Nanobody variants against a DUF1040 domain-containing protein

Target, a DUF1040 domain-containing protein from Pseudomonadota: MRDPARIDQVLALLEEVWRRDPDLRLGQLIYNAARLREPQLFEVFSIEDSMLQEGLIRYLEKLQRTGSGLLK

Starting nanobody, numbered sequentially along its chain: EVQLVESGGGVVQPGGSLRLSCAASGFTLSNFPLYWYRQAAGIERELIASILRRGLKVYVDSVKGRFTISRDNSENTMYLQMNSLRAEDTGLYYCAATPRLRGGIYIEYWGQGTLVTVSS

Structure prediction before any mutation:
Amino acid sequence: MRDPARIDQVLALLEEVWRRDPDLRLGQLIYNAARLREPQLFEVFSIEDSMLQEGLIRYLEKLQRTGSGLLK
Amino acid sequence: EVQLVESGGGVVQPGGSLRLSCAASGFTLSNFPLYWYRQAAGIERELIASILRRGLKVYVDSVKGRFTISRDNSENTMYLQMNSLRAEDTGLYYCAATPRLRGGIYIEYWGQGTLVTVSS
Repeated sequence: MRDPARIDQVLALLEEVWRRDPDLRLGQLIYNAARLREPQLFEVFSIEDSMLQEGLIRYLEKLQRTGSGLLK
Repeated sequence: EVQLVESGGGVVQPGGSLRLSCAASGFTLSNFPLYWYRQAAGIERELIASILRRGLKVYVDSVKGRFTISRDNSENTMYLQMNSLRAEDTGLYYCAATPRLRGGIYIEYWGQGTLVTVSS
């Protein structure tokens, strides 16, 4: 069974990113974050939560650095 | 009124340590995301460390293992402990927080910055 503690971590990262880029649908945000970590990603179903977390961190860094959506 | 005031910057030799402080007024730090940014000359300001909701701490790779972000709720103050400093750590360091929302979007507040110079 996966560690439930990851739920709070993923949710905190999702909220942080989405409130800074609120015009994206949640599915778009998840896909964009996933591709920041795994640029060759074919389908979101396959991504591990730890990789999505890293993608969300990269997304946040880009949003906060420039104040823009670099994932366009 | 929301205010953030940084302090603790200075000149230090490579390998040295500094602790930066960010004193907050007008809101309680414990309930909100908190951030440290730095800006070197000629470079865009970059996020280096954060405390997110529920206490998740996030660091960029260049500072992992050397910098530690923390919060002292009794003093309403955030800290950045910087160890093993390098020349490339030189820059203006800002704290920031998002204590308010407008239409579901964060309103980000910034301090004035404190200068860190790492040189021999």

All structures and changes in binding described here are computed predictions, and none has been checked by experiment.

1. In the starting design, which is the first baseline, Leu52 in the binder's CDR2 rests against the target's Ala12, Leu13 and Glu16. What follows from changing leucine 52 to lysine? The variant is a poorer predicted binder, and the baseline stays. No reliable pose emerges, so the lysine's contacts are unknown. Although it might pair with Glu16, it would probably also bring a charge against the nonpolar Ala12 and Leu13, which suit leucine better.

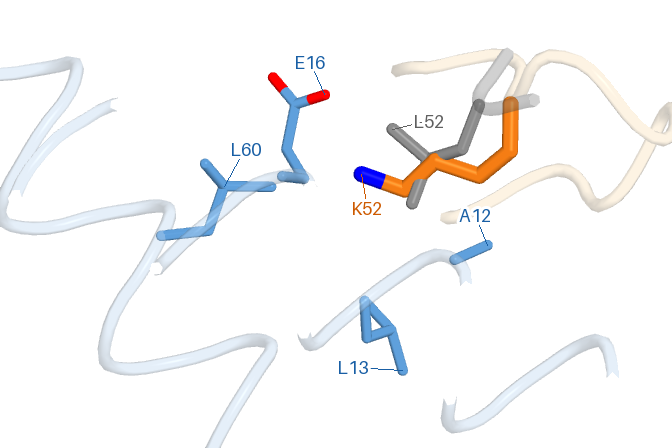
Leucine 52 to lysine, laid onto the baseline's pose, with the old side chain in gray, the new one in orange and the target's Ala12, Leu13, Glu16 and Leu60 in blue. Dashes in these pictures mark polar contacts in a single prediction; the discussion ignores those that don't recur across predictions.

2. How does the same patch of Ala12, Leu13 and Glu16 respond to changing the binder's leucine 52 to valine? This edit is predicted to weaken binding, and leucine is retained. The variant cannot be placed on the target with confidence. Valine is nonpolar but a carbon shorter, so the two edits at this position suggest that it needs reach as well as hydrophobic character.

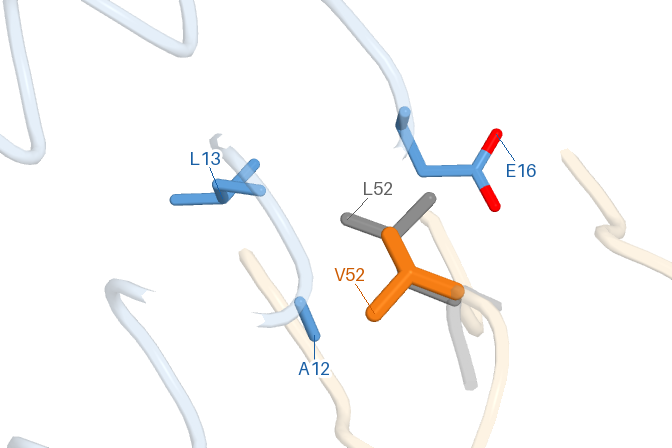
Leucine 52 to valine, beside the target's Ala12, Leu13 and Glu16.

3. Tyr35, in the binder's CDR1, lies against the target's Glu16 and hydrogen-bonds to both Glu16 and Arg20. What is the effect of changing tyrosine 35 to histidine? Predicted binding weakens, so the edit is dropped. The bound arrangement is uncertain. Histidine is aromatic and can form hydrogen bonds, but its smaller ring probably cannot reach the partners of tyrosine's hydroxyl or cover as much surface.

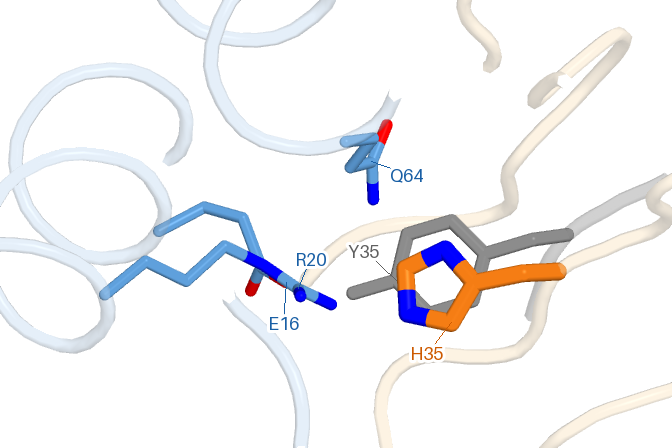
Tyrosine 35 to histidine, with the target's Glu16, Arg20 and Gln64.

4. Arg54 in CDR2 leans on the target's Asp8 and forms a salt bridge with it. How does the binder fare on changing arginine 54 to asparagine? It becomes a poorer predicted binder, and the baseline is unchanged. There is no dependable pose to inspect, but a short, neutral amide cannot make a salt bridge. Losing a positive charge near the target's acidic residues is a plausible cost.

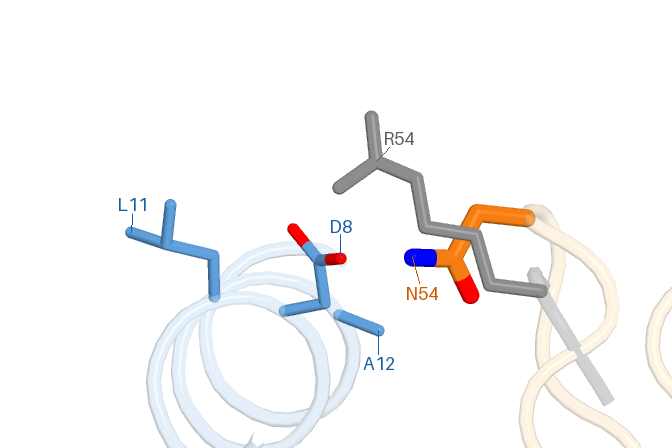
Arginine 54 to asparagine, near the target's Asp8, Leu11 and Ala12.

5. Thr98, in the binder's CDR3, only grazes the target's Arg20. What comes of changing threonine 98 to serine? The edit is predicted to strengthen binding greatly, and this variant becomes the baseline. Ser98 hydrogen-bonds to the target's Arg20 and Gln64, and the whole binder shifts. Its Pro33 now meets the target's Glu16, its Tyr35 meets Leu60, and the backbone of its Arg45 hydrogen-bonds to Arg65. In exchange, Tyr35 gives up its hydrogen bond and packing with Glu16, and the binder's Leu47 leaves Gln64. Serine keeps threonine's hydroxyl but lacks its methyl group, which may let the hydroxyl turn toward its partners and the binder settle differently.

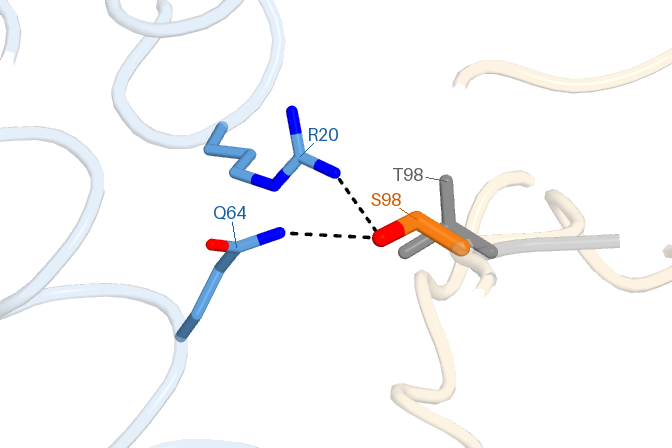
Threonine 98 to serine, with the old binder laid onto the new pose beside the target's Arg20 and Gln64.

6. In the new baseline, the binder's Tyr35 sits against the target's Leu60 and Gln64, while its Arg54 just brushes Ala12 and Glu15. What happens on changing tyrosine 35 to threonine together with arginine 54 to tyrosine? The result is a far poorer predicted binder, and neither edit is kept. Its position on the target is unresolved. Threonine may leave a gap where the ring was, and tyrosine at 54 removes a positive charge, but their effects cannot be separated here.

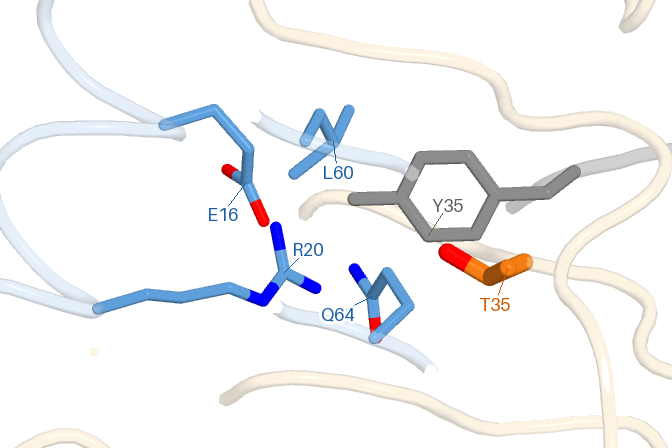
Tyrosine 35 to threonine, with the target's Glu16, Arg20, Leu60 and Gln64.

7. With the binder's Tyr35 still resting on the target's Leu60 and Gln64, what does changing tyrosine 35 to glutamate do on its own? Predicted binding falls sharply, and tyrosine stays. No trustworthy pose is found. Glutamate would offer Leu60 little nonpolar surface and could be repelled by the target's Glu16. Histidine, threonine and glutamate all lack tyrosine's size and reach, which may be their common shortcoming.

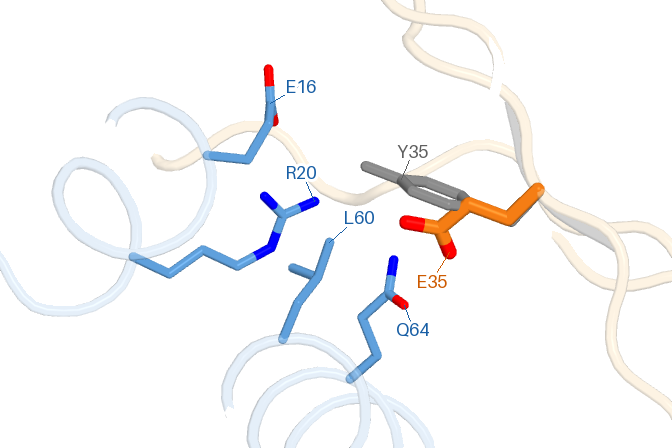
Tyrosine 35 to glutamate, laid onto the baseline's pose, with the target's Glu16, Arg20, Leu60 and Gln64.

8. Leu56 in CDR2 contacts the target's Asp8 and Ala12, and Tyr106 in CDR3 lies along the target's Arg19 and Arg20. What results from changing leucine 56 to asparagine and tyrosine 106 to tryptophan? The pair is predicted to weaken binding greatly and is set aside. The modelled complex is too uncertain to give contacts. Asparagine makes a nonpolar contact polar, and tryptophan may be too bulky beside the arginines; either or both could be responsible.

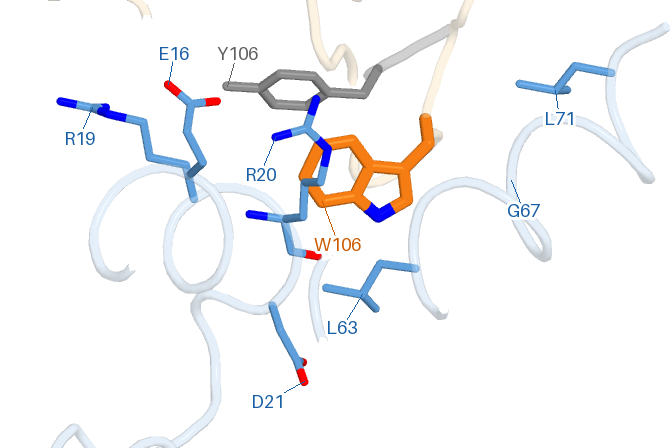
Tyrosine 106 to tryptophan, laid onto the baseline's pose, among target residues including Glu16, Arg19, Arg20 and Asp21.

9. Glu108 in CDR3 forms a salt bridge with the target's Arg20, and both touches and hydrogen-bonds to the target's Gln64. How does changing glutamate 108 to histidine affect the design? It gives a much poorer predicted binder, so glutamate remains. The variant has no well-defined placement. Histidine carries no negative charge, and the likely cost is the salt bridge to Arg20, perhaps along with the bond to Gln64.

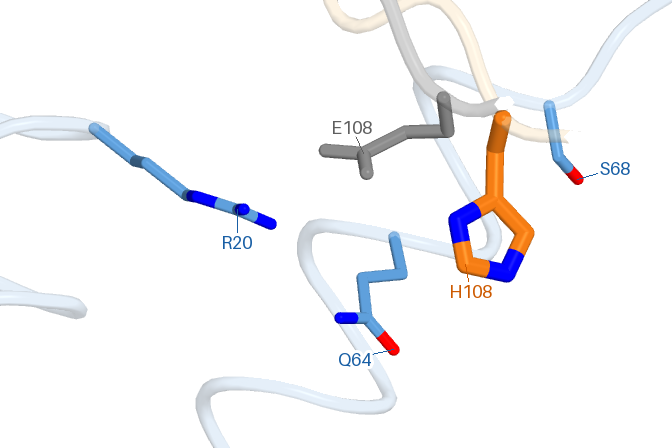
Glutamate 108 to histidine, beside the target's Arg20, Gln64 and Ser68.

10. The ring of the binder's Tyr106 lies against the target's Arg19 and Arg20. What if the edit is tyrosine 106 to arginine? Binding is predicted to be far weaker, and the baseline holds. With no reliable pose, the explanation rests on chemistry. An aromatic ring can stack favorably against arginine, whereas another arginine would add positive charge to an already positive patch.

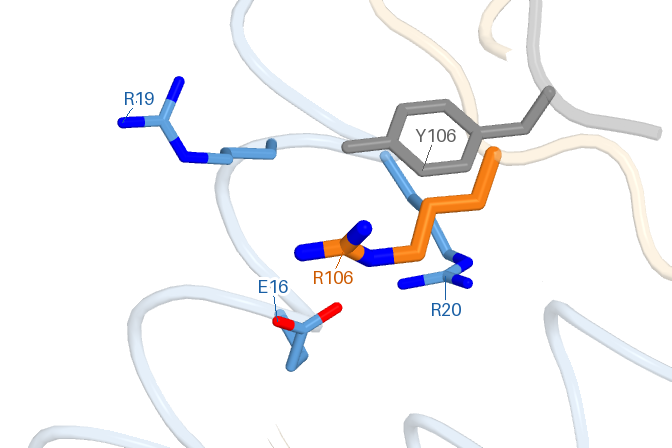
Tyrosine 106 to arginine, laid onto the baseline's pose, with the target's Glu16, Arg19 and Arg20.

11. Val58 in CDR2 nestles among the target's Gln9, Leu13 and Ile57. What is the consequence of changing valine 58 to threonine? This edit is predicted to weaken binding substantially and is not carried forward. How the variant would sit is unclear. Threonine has nearly valine's shape, with a hydroxyl replacing a methyl, so the loss probably reflects the cost of burying a polar group against Leu13 and Ile57.

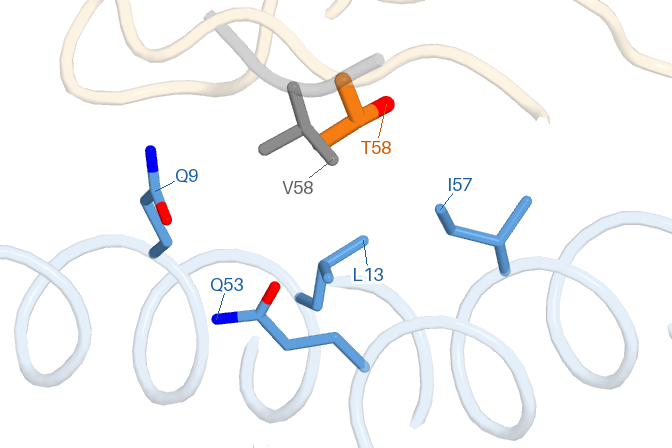
Valine 58 to threonine, with the target's Gln9, Leu13, Gln53 and Ile57.

12. The binder's Leu56 touches the target's Asp8 and Ala12, and its CDR2 neighbor Lys57 makes a backbone hydrogen bond to the target's Gln9. What follows from changing leucine 56 to aspartate and lysine 57 to alanine? The variant is a poorer predicted binder, and both edits are dropped. Asp56 still meets Ala12 but no longer Asp8, Ala57 only skims Gln9, and the binder's Arg53 comes close to the like-charged Arg20 of the target. Repulsion between Asp56 and Asp8 may unsettle the loop, though neither edit is tested alone.

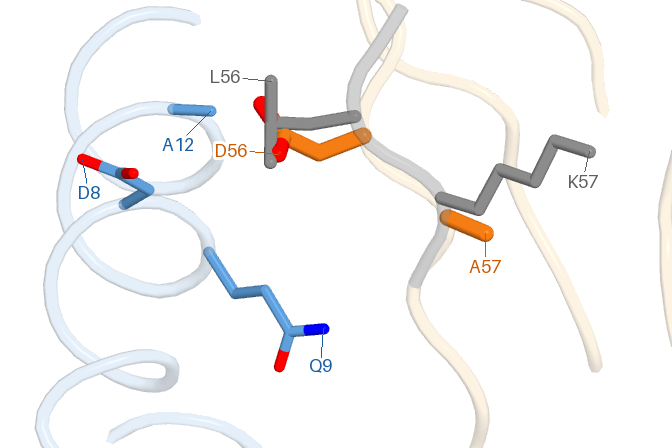
Leucine 56 to aspartate and lysine 57 to alanine, near the target's Asp8, Gln9 and Ala12.

13. Neither Leu34 in CDR1 nor Arg102 in CDR3 keeps up a contact with the target. What happens on changing leucine 34 to threonine and arginine 102 to glycine? Together they are predicted to strengthen binding, and both join Ser98 in the baseline. The new residues make no lasting contact either, so the interface does not explain the gain. An effect on loop shape or flexibility is possible, but it cannot be assigned to one edit.

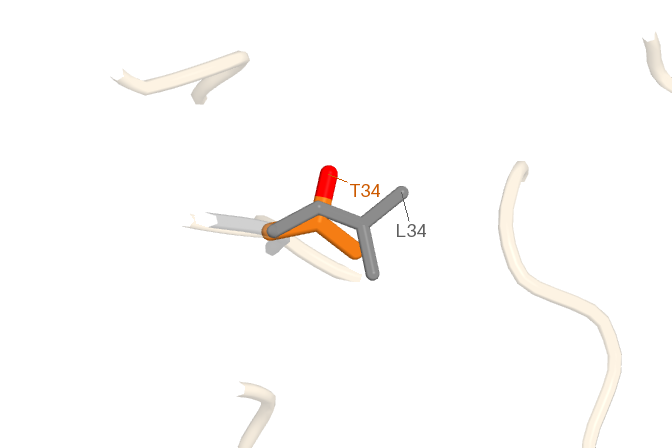
Leucine 34 to threonine, with no target residue near enough to be drawn.

14. The binder's Arg54 now lightly touches the target's Ala12, and Tyr109 in CDR3 has a glancing contact with the target's Leu70. How does changing arginine 54 to histidine along with tyrosine 109 to phenylalanine turn out? The variant is a far poorer predicted binder, leaving the baseline as it is. His54 rests on the target's Asp8, Phe109 has no consistent partner, and the pose moves. The binder's Tyr35 regains its packing and hydrogen bond with Glu16 but leaves Gln64, which the binder's Leu47 now touches. The binder's Pro33 and Tyr37 come away from Glu16 and Glu61, respectively. This partly reverses the rearrangement seen with Ser98 and may account for the loss, although either edit could be the cause.

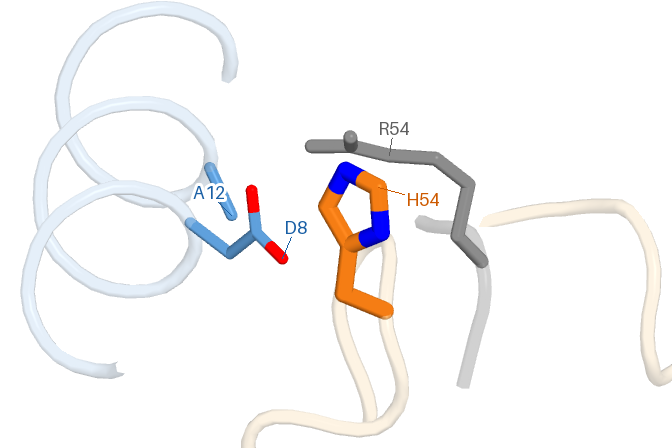
Arginine 54 to histidine, beside the target's Asp8 and Ala12.

15. Pro33 in CDR1 presses against the target's Glu16. What does changing proline 33 to glutamate do? Predicted binding weakens markedly, and proline is kept. No convincing pose is obtained. The edit would probably put one negative charge beside another, and it also removes a ring that may hold the loop in shape.

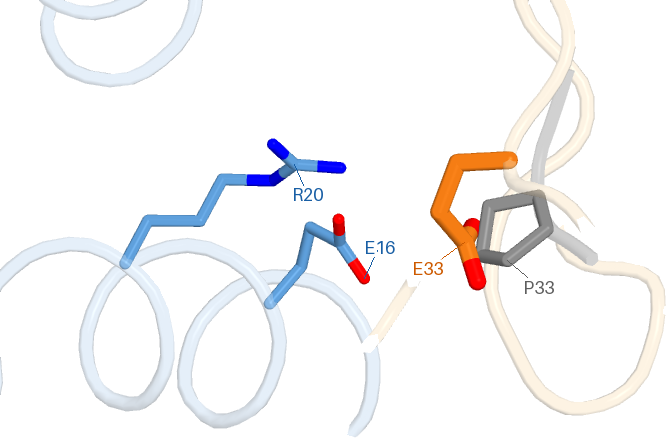
Proline 33 to glutamate, with the target's Glu16 and Arg20.

16. In the current baseline, the binder's Leu56 contacts only the target's Asp8. What is the effect of changing leucine 56 to isoleucine? The variant is a better predicted binder and becomes the baseline. Ile56 keeps the contact with Asp8 and also lies against the target's Gln9 and Ala12. The two side chains have the same size and similar chemistry, but isoleucine branches nearer the backbone, which seems to fit this stretch of helix more closely.

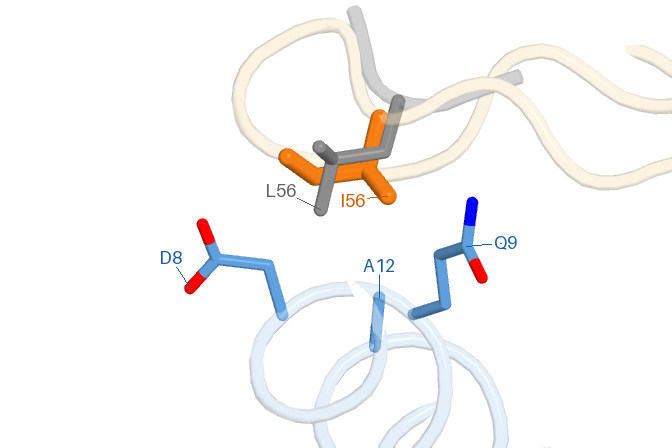
Leucine 56 to isoleucine, against the target's Asp8, Gln9 and Ala12.

The best design overall is variant 16, a far better predicted binder than the start, with a confidently modelled interface. It carries leucine 34 to threonine, leucine 56 to isoleucine, threonine 98 to serine and arginine 102 to glycine.

Its sequence is: EVQLVESGGGVVQPGGSLRLSCAASGFTLSNFPTYWYRQAAGIERELIASILRRGIKVYVDSVKGRFTISRDNSENTMYLQMNSLRAEDTGLYYCAASPRLGGGIYIEYWGQGTLVTVSS

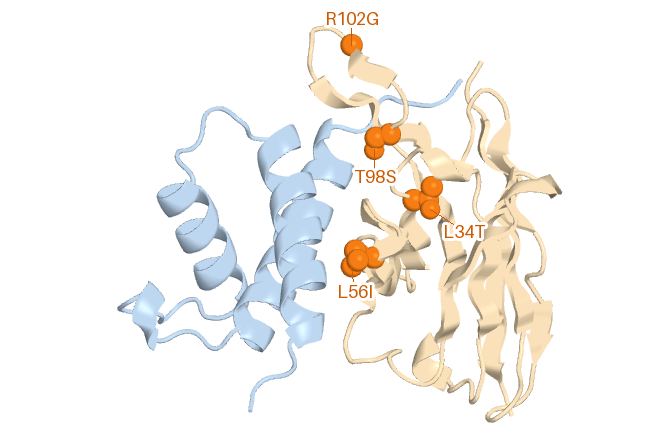
The whole final complex, with the target in pale blue, the binder in pale orange and the side chains that differ from the start as orange spheres.

Against this helical surface, the predictions favor well-fitted nonpolar side chains in CDR2. The binder's Leu52, Ile56 and Val58 together cover the target's Ala12, Leu13 and Ile57 and the neighboring Asp8 and Gln9. Next to them, positive charge appears useful, with the binder's Arg53 and Arg54 both forming salt bridges to the target's Glu15 in the final model.

Around the target's Arg20 and Gln64, the predictions favor a small hydroxyl-bearing residue at binder position 98, an acid at 108, and tyrosines at 35 and 106, with proline at 33 against the target's Glu16. Framework residues, including the binder's Tyr37, Glu44 and Leu47, extend the modelled interface over the target's Glu61, Gln64 and Arg65, though no variant tests them. The binder's Thr34 and Gly102 are favored as a pair, without any steady contact.

The predictions argue against polar or charged groups on the nonpolar patch, shorter side chains at binder positions 35 and 52, and loss of charge at 54 or 108. They also disfavor edits that would bring like charges together, such as an acid at binder position 33 beside the target's Glu16, or an arginine at 106 beside the target's Arg19 and Arg20.